Engineer: Which surface does this 94-residue minibinder cover on its target, a HEPN domain-containing protein from Pseudonocardiaceae?

Target: MSHPLGPLAHNMTAYAIYATAQAEMRRAYALIDAGNYLGAAEEIDSAARAAEVLVIASEGVDEGRAEHWRRVVHARRRFAERARGRGRGTRVPGGGVCGSPPTARGRGR

Starting binder: SAKEMAKAFIKMALKSHQEQILKQPPEQQESFTEIFIKQALKLAEAIEKGVPKEELLKVAQEILKNAKASGLPAMEEYIKLVKKFIEYIKKKMQ

In silico complex, binder last:
Amino acid sequence: MSHPLGPLAHNMTAYAIYATAQAEMRRAYALIDAGNYLGAAEEIDSAARAAEVLVIASEGVDEGRAEHWRRVVHARRRFAERARGRGRGTRVPGGGVCGSPPTARGRGR
Amino acid sequence: SAKEMAKAFIKMALKSHQEQILKQPPEQQESFTEIFIKQALKLAEAIEKGVPKEELLKVAQEILKNAKASGLPAMEEYIKLVKKFIEYIKKKMQ
Repeated sequence: MSHPLGPLAHNMTAYAIYATAQAEMRRAYALIDAGNYLGAAEEIDSAARAAEVLVIASEGVDEGRAEHWRRVVHARRRFAERARGRGRGTRVPGGGVCGSPPTARGRGR
Repeated sequence: SAKEMAKAFIKMALKSHQEQILKQPPEQQESFTEIFIKQALKLAEAIEKGVPKEELLKVAQEILKNAKASGLPAMEEYIKLVKKFIEYIKKKMQ
């Protein structure tokens, strides 16, 4: 029953910021599926900025919600870093994802 | 610091929006809210980048310009808030 925004659920600005970030995260997952890891990281960074605004809005109103959004900011920043690492860490000269089989368990590759 | 000034302004702007949105004609509520969203995200970006007070002042001045250009009568109270923010930044720059 409780809304992710808690007492901010009826604040039109907070709701709109929340919805924007949810759309950004959906786009980021689609970009990861397409192998565009750097593009995904940009969307995730923007969603982390939106979560930062929700931290600020929640402070002094509902500290449990503020803590929740701080965890979301932290998680999104880590996720963006992992996505960037995949986009850079393969070091493929042709600009693509490394050709190593992703499920090659036990192959020694 | 510029980060703390930006955070304080975001809080005041969101509180002002929350207090005023129900007083606005329905046809202006969406436009009013969109301006607040864009402003909040711009300030959050400034916080993330750790911009100095000089850059924060430029951001605040741009926010003021855009609010005035909107032509929305509902923006009058917000414009006053932004002007106070600009003066506060200037005082802290010395």

Analyst: A mostly helical patch, where the target's nonpolar M12, A16, I17, A50, V53, I56 and A57 lie among polar N11 and T13 and charged R49 and E59. The binder's first two helices cover it. All structures and outcomes here come from computation, with no affinity measured.

Engineer: The start is our reference until a substitution improves on it. What does L41Y do in binder helix 2?

Analyst: L41 rests on target A50. Computed binding holds about level, so leucine stays. Tyrosine also reaches target R49, while binder E48 loses its salt bridge to that arginine, perhaps an even trade.

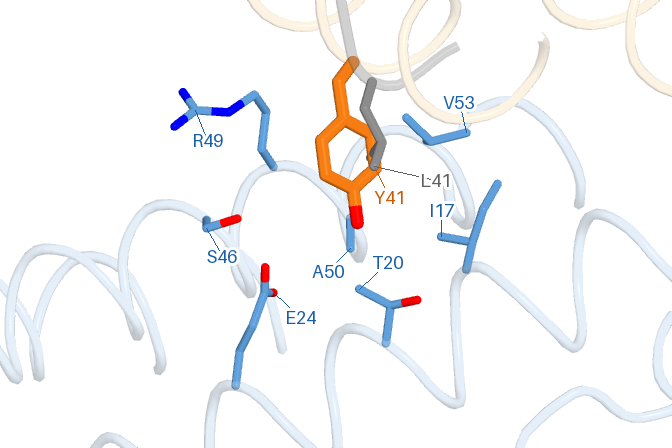
L41Y near target R49 and A50, with the old side chain gray, the new orange and target residues blue. These views use one predicted model apiece and draw its polar contacts as dashes; the discussion ignores those that don't recur across predictions.

Engineer: And E45Q, one turn along?

Analyst: E45 lies against target R49. The variant scores about the same and is set aside. Glutamine keeps the contact, suggesting the negative charge adds little.

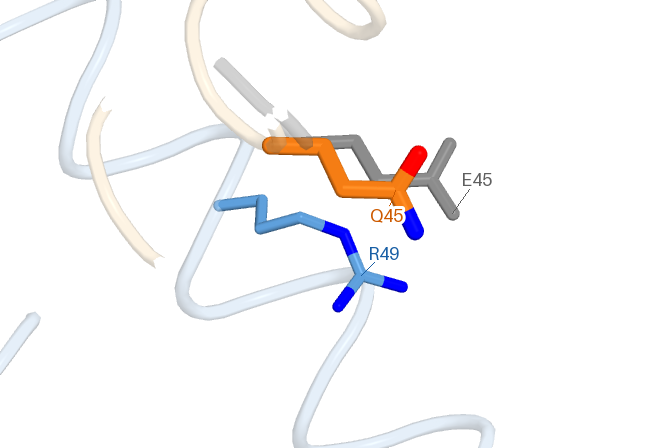
E45Q beside target R49.

Engineer: What about Q18L in helix 1?

Analyst: Q18 touches target N11 and hydrogen-bonds to it. This is a far poorer predicted binder. It cannot be placed reliably on the target, so its contacts are unknown, but leucine's inability to form side-chain hydrogen bonds is a plausible cause.

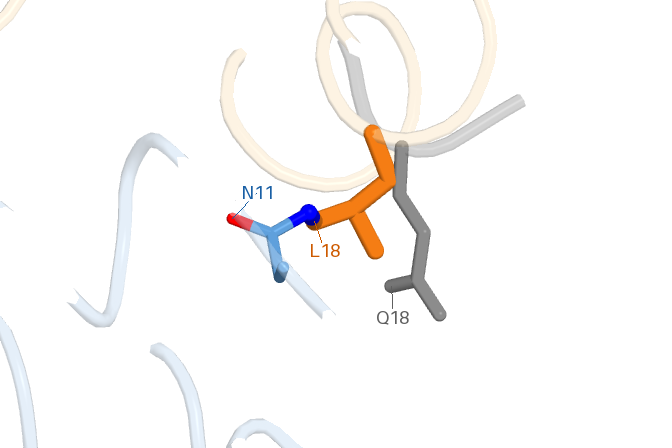
Q18L with target N11.

Engineer: How does L14R fare?

Analyst: L14 nestles against target T13 and A57. Computed binding goes down sharply, and no dependable arrangement of the complex emerges. A long, charged side chain probably fits badly on this largely nonpolar surface.

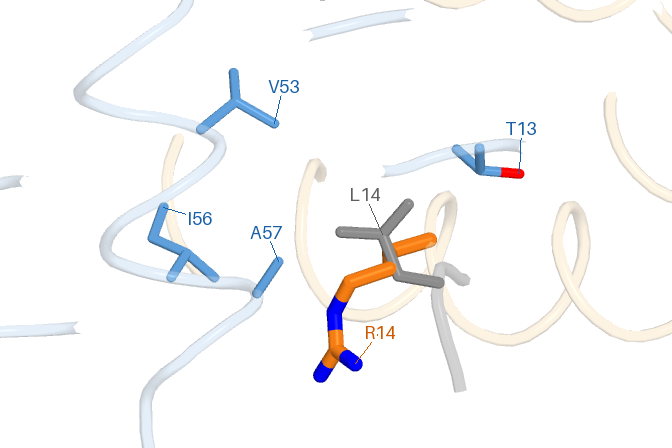
L14R with target T13, V53, I56 and A57.

Engineer: What happens with Q24T, in a binder loop?

Analyst: Q24 has no lasting contact with the target. The variant comes out ahead in the prediction and becomes the reference. Threonine has no lasting contact either, so the interface contacts leave the gain unexplained.

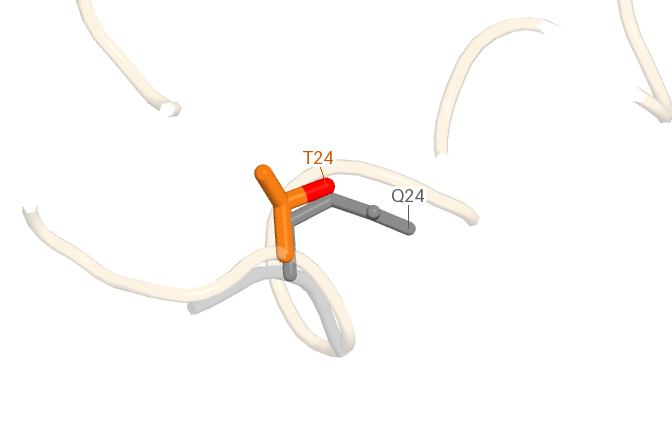
Q24T, with the old binder overlaid on the new pose and no target residue nearby.

Engineer: And I37L in helix 2?

Analyst: I37 sits on target A16 and I17. Leucine scores below the reference and is dropped. It touches the same residues, and binder E48 gains a salt bridge to target R77. Isoleucine's branching may simply fit this spot better.

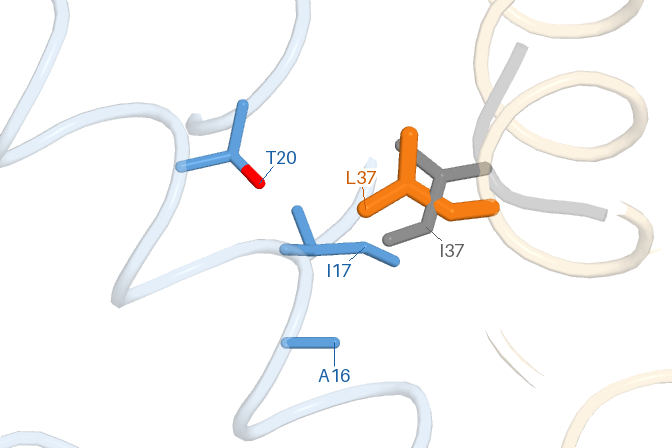
I37L near target A16, I17 and T20.

Engineer: What does I21Y do?

Analyst: I21, in helix 1, meets target M12. The prediction is essentially unchanged, and isoleucine remains. Tyrosine also meets the methionine, whose flexibility may accommodate either shape.

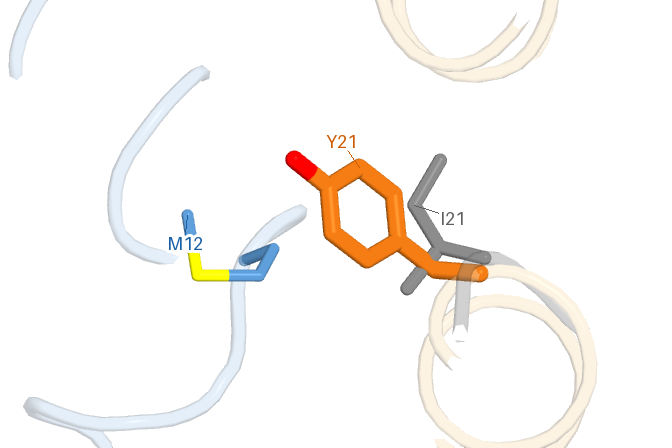
I21Y beside target M12.

Engineer: How about I10K in the same helix?

Analyst: I10 leans on target I56. The trial roughly ties with the reference, which stands. Lysine keeps that contact and forms a salt bridge with target E52, but the binder shifts. Among other changes, binder L14 trades target T13 for V53, and binder K11 loses its hydrogen bond to the target's E59 backbone. Gains and losses may cancel.

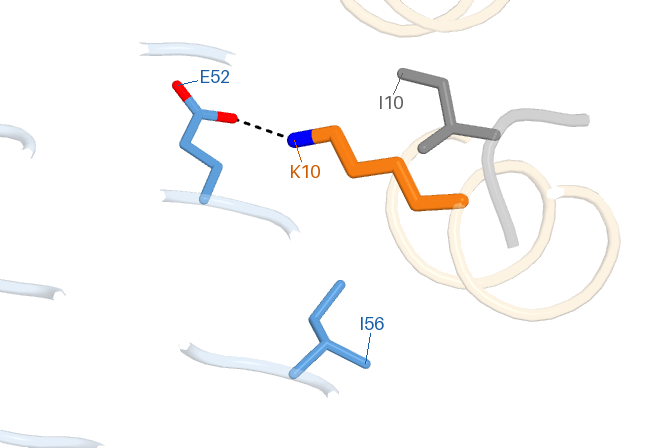
I10K near target E52 and I56, with the old binder overlaid on the new pose.

Engineer: And F36Y in helix 2?

Analyst: F36 touches target T13. Tyrosine is inferior by the score, so it is not kept. It still touches T13; the added hydroxyl may be awkward to bury, though the contacts show no cause.

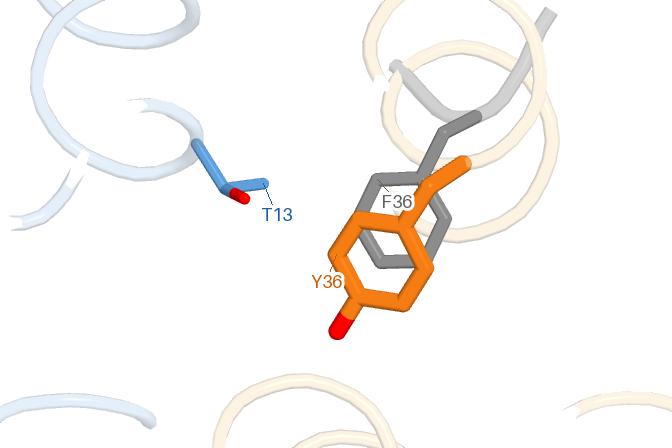
F36Y beside target T13.

Engineer: What follows from reversing a charge with E45K?

Analyst: E45 still lies against target R49. Computed binding goes up, making Q24T+E45K the reference. Lysine keeps the contact while bringing its positive charge near the arginine's. That would normally repel, so the contacts do not account for the gain.

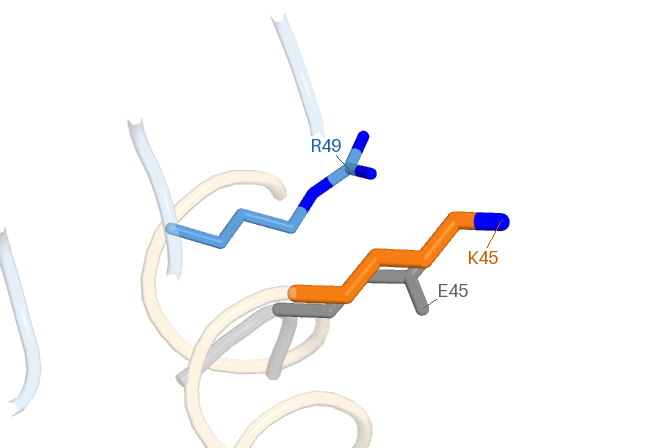
E45K beside target R49.

Engineer: How does L41Y behave on this reference?

Analyst: L41 now touches both target R49 and A50. The variant falls far behind in the prediction. Tyrosine additionally reaches target S46, while binder A44 loses contact with R49. Since the same substitution is neutral in the starting design, room for the ring seems to depend on its surroundings, possibly including nearby binder K45.

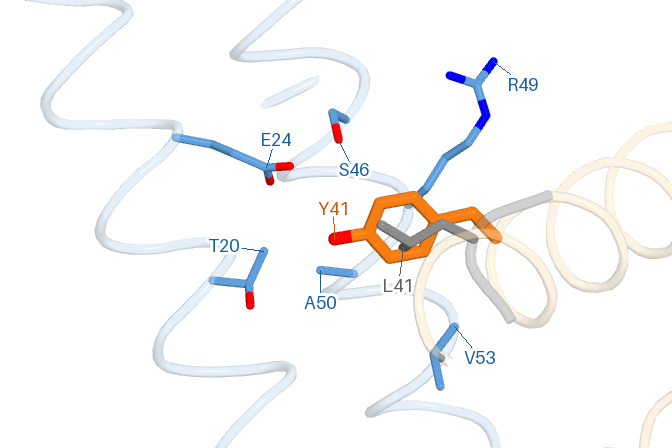
L41Y near target S46, R49 and A50.

Engineer: What about H17F in helix 1?

Analyst: H17 rests against target T13 and hydrogen-bonds to it. Computed binding hardly moves, and histidine stays. Phenylalanine preserves the contact without the bond, suggesting that a ring covering T13 is enough.

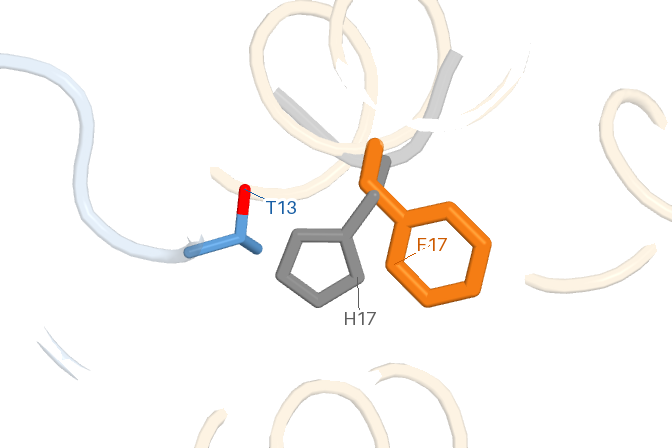
H17F beside target T13.

Engineer: And A44Q in helix 2?

Analyst: A44 sits against target R49. The variant scores far below the reference. Glutamine spreads across target R49, E52 and V53, and binder K45's charge is no longer close to R49. Despite the wider contact, a larger polar side chain probably crowds a space suited to alanine.

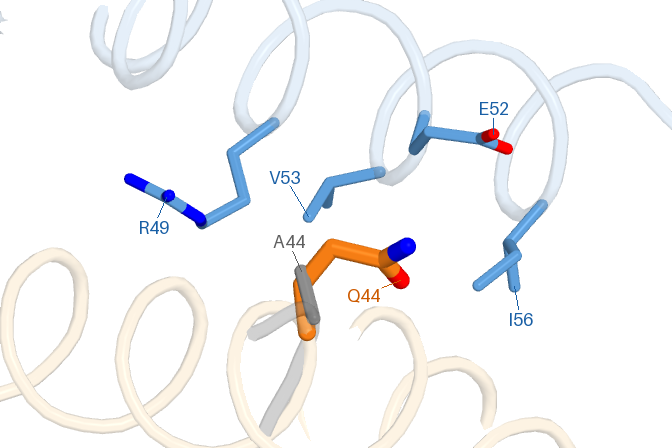
A44Q near target R49, E52 and V53.

Engineer: What does shortening a side chain with Q18N do?

Analyst: Q18 has its hydrogen bond to target N11. The two designs come out about even, so glutamine remains. Asparagine still touches N11 and hydrogen-bonds to the target's M12 backbone, while its own backbone bonds to target T13. Set beside Q18L, this suggests that a polar amide matters more than its exact reach.

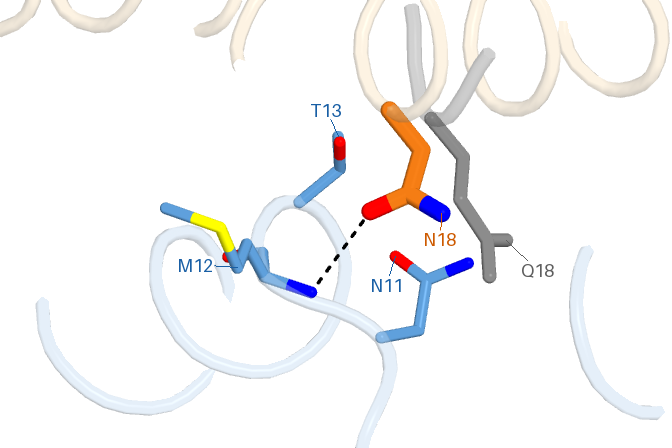
Q18N near target N11, M12 and T13.

Engineer: How does A40I fare in helix 2?

Analyst: A40 touches target V53. The variant is a far better predicted binder, and Q24T+A40I+E45K becomes the reference. Isoleucine meets the same valine, and the backbone of binder Q18 gains a hydrogen bond to target T13. The larger nonpolar side chain likely fills space that alanine leaves empty.

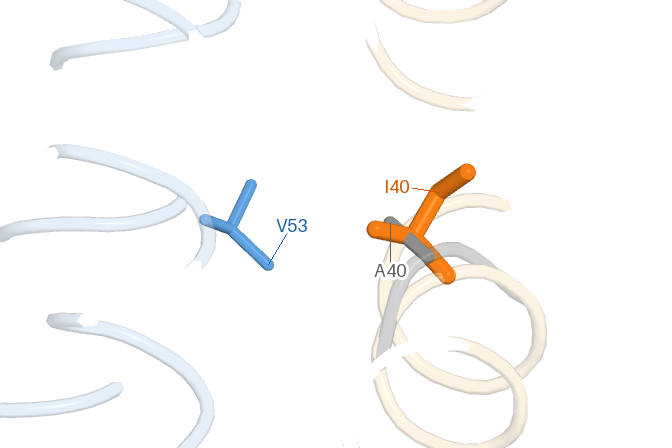
A40I beside target V53.

Engineer: And K53L, in the binder's third helix?

Analyst: Binder K53 makes no persistent contact with the target. The score is much the same, so lysine stays. Leucine does not engage the target either, which probably explains the indifference.

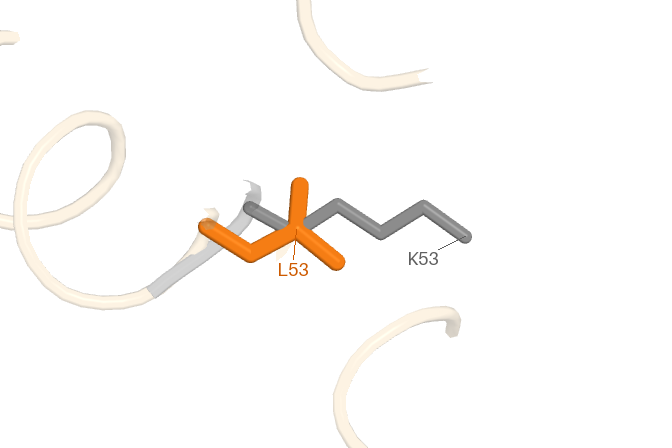
K53L, with no target residue close enough to show.

Engineer: What if K45E restores the glutamate?

Analyst: K45 lies against target R49, with their positive charges close together. Computed binding stays about level, and the reference keeps lysine. Glutamate holds the contact and forms a salt bridge with R49, to no evident benefit. Lysine's earlier advantage apparently depends on the rest of the design.

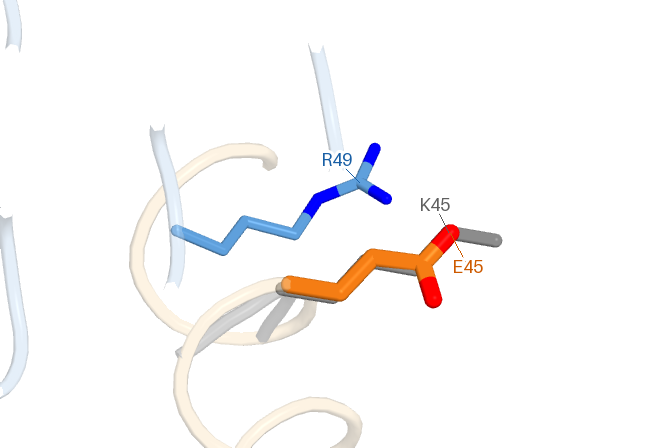
K45E beside target R49.

Engineer: What about E34R in helix 2?

Analyst: E34 has no stable partner on the target. The variant scores on a par with the reference and is not adopted. Arginine finds no partner either, so charge here seems to matter little.

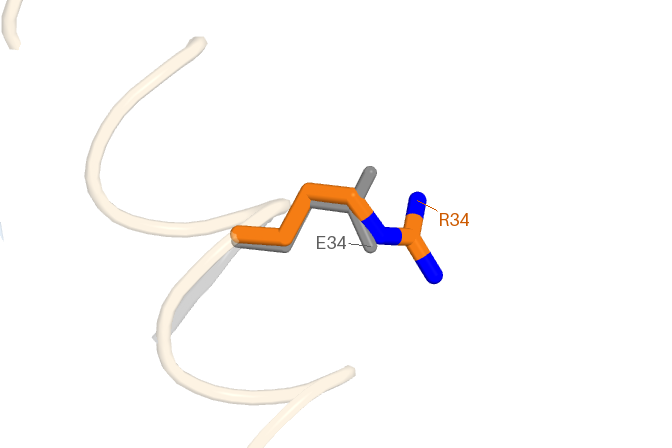
E34R, with no target residue close enough to show.

Engineer: Which design is best overall?

Analyst: Q24T+A40I+E45K, which scores far above the start and has a confidently predicted interface.

Its sequence: SAKEMAKAFIKMALKSHQEQILKTPPEQQESFTEIFIKQILKLAKAIEKGVPKEELLKVAQEILKNAKASGLPAMEEYIKLVKKFIEYIKKKMQ

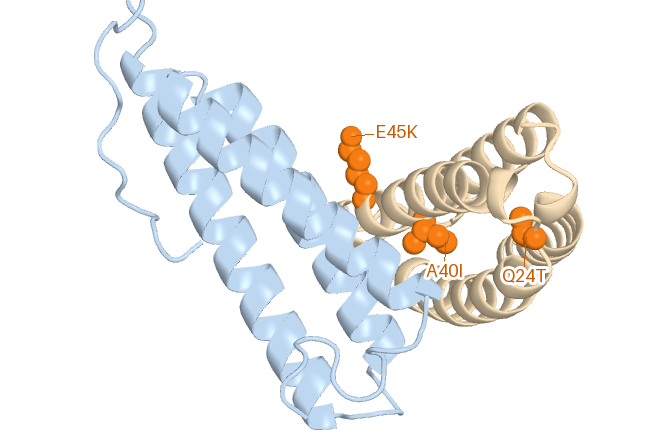
The whole final complex, with the target pale blue, the binder pale orange and the side chains of Q24T+A40I+E45K as orange spheres.

Engineer: So what does this target want from a binder?

Analyst: The predictions favor well-fitted nonpolar side chains on the first two helices: binder I40 on target V53, L14 on target T13, V53 and A57, I37 on target A16, I17 and T20, and L41 on target R49 and A50. Size needs judging site by site, since isoleucine far outscores alanine at binder position 40, while alanine far outscores glutamine at 44.

They also favor an amide at binder position 18, beside target N11, and threonine at loop position 24, for reasons the contacts do not reveal. Binder positions 10, 17 and 21 tolerate the alternatives tried. Binder E48 pairs with target R49, but an opposite charge at position 45 brings no predicted advantage.

The binder substitutions to avoid, by these predictions, are arginine at 14, leucine at 18 and glutamine at 44, and less severely leucine at 37 and tyrosine at 36. Tyrosine at 41 is neutral at best and can be very costly.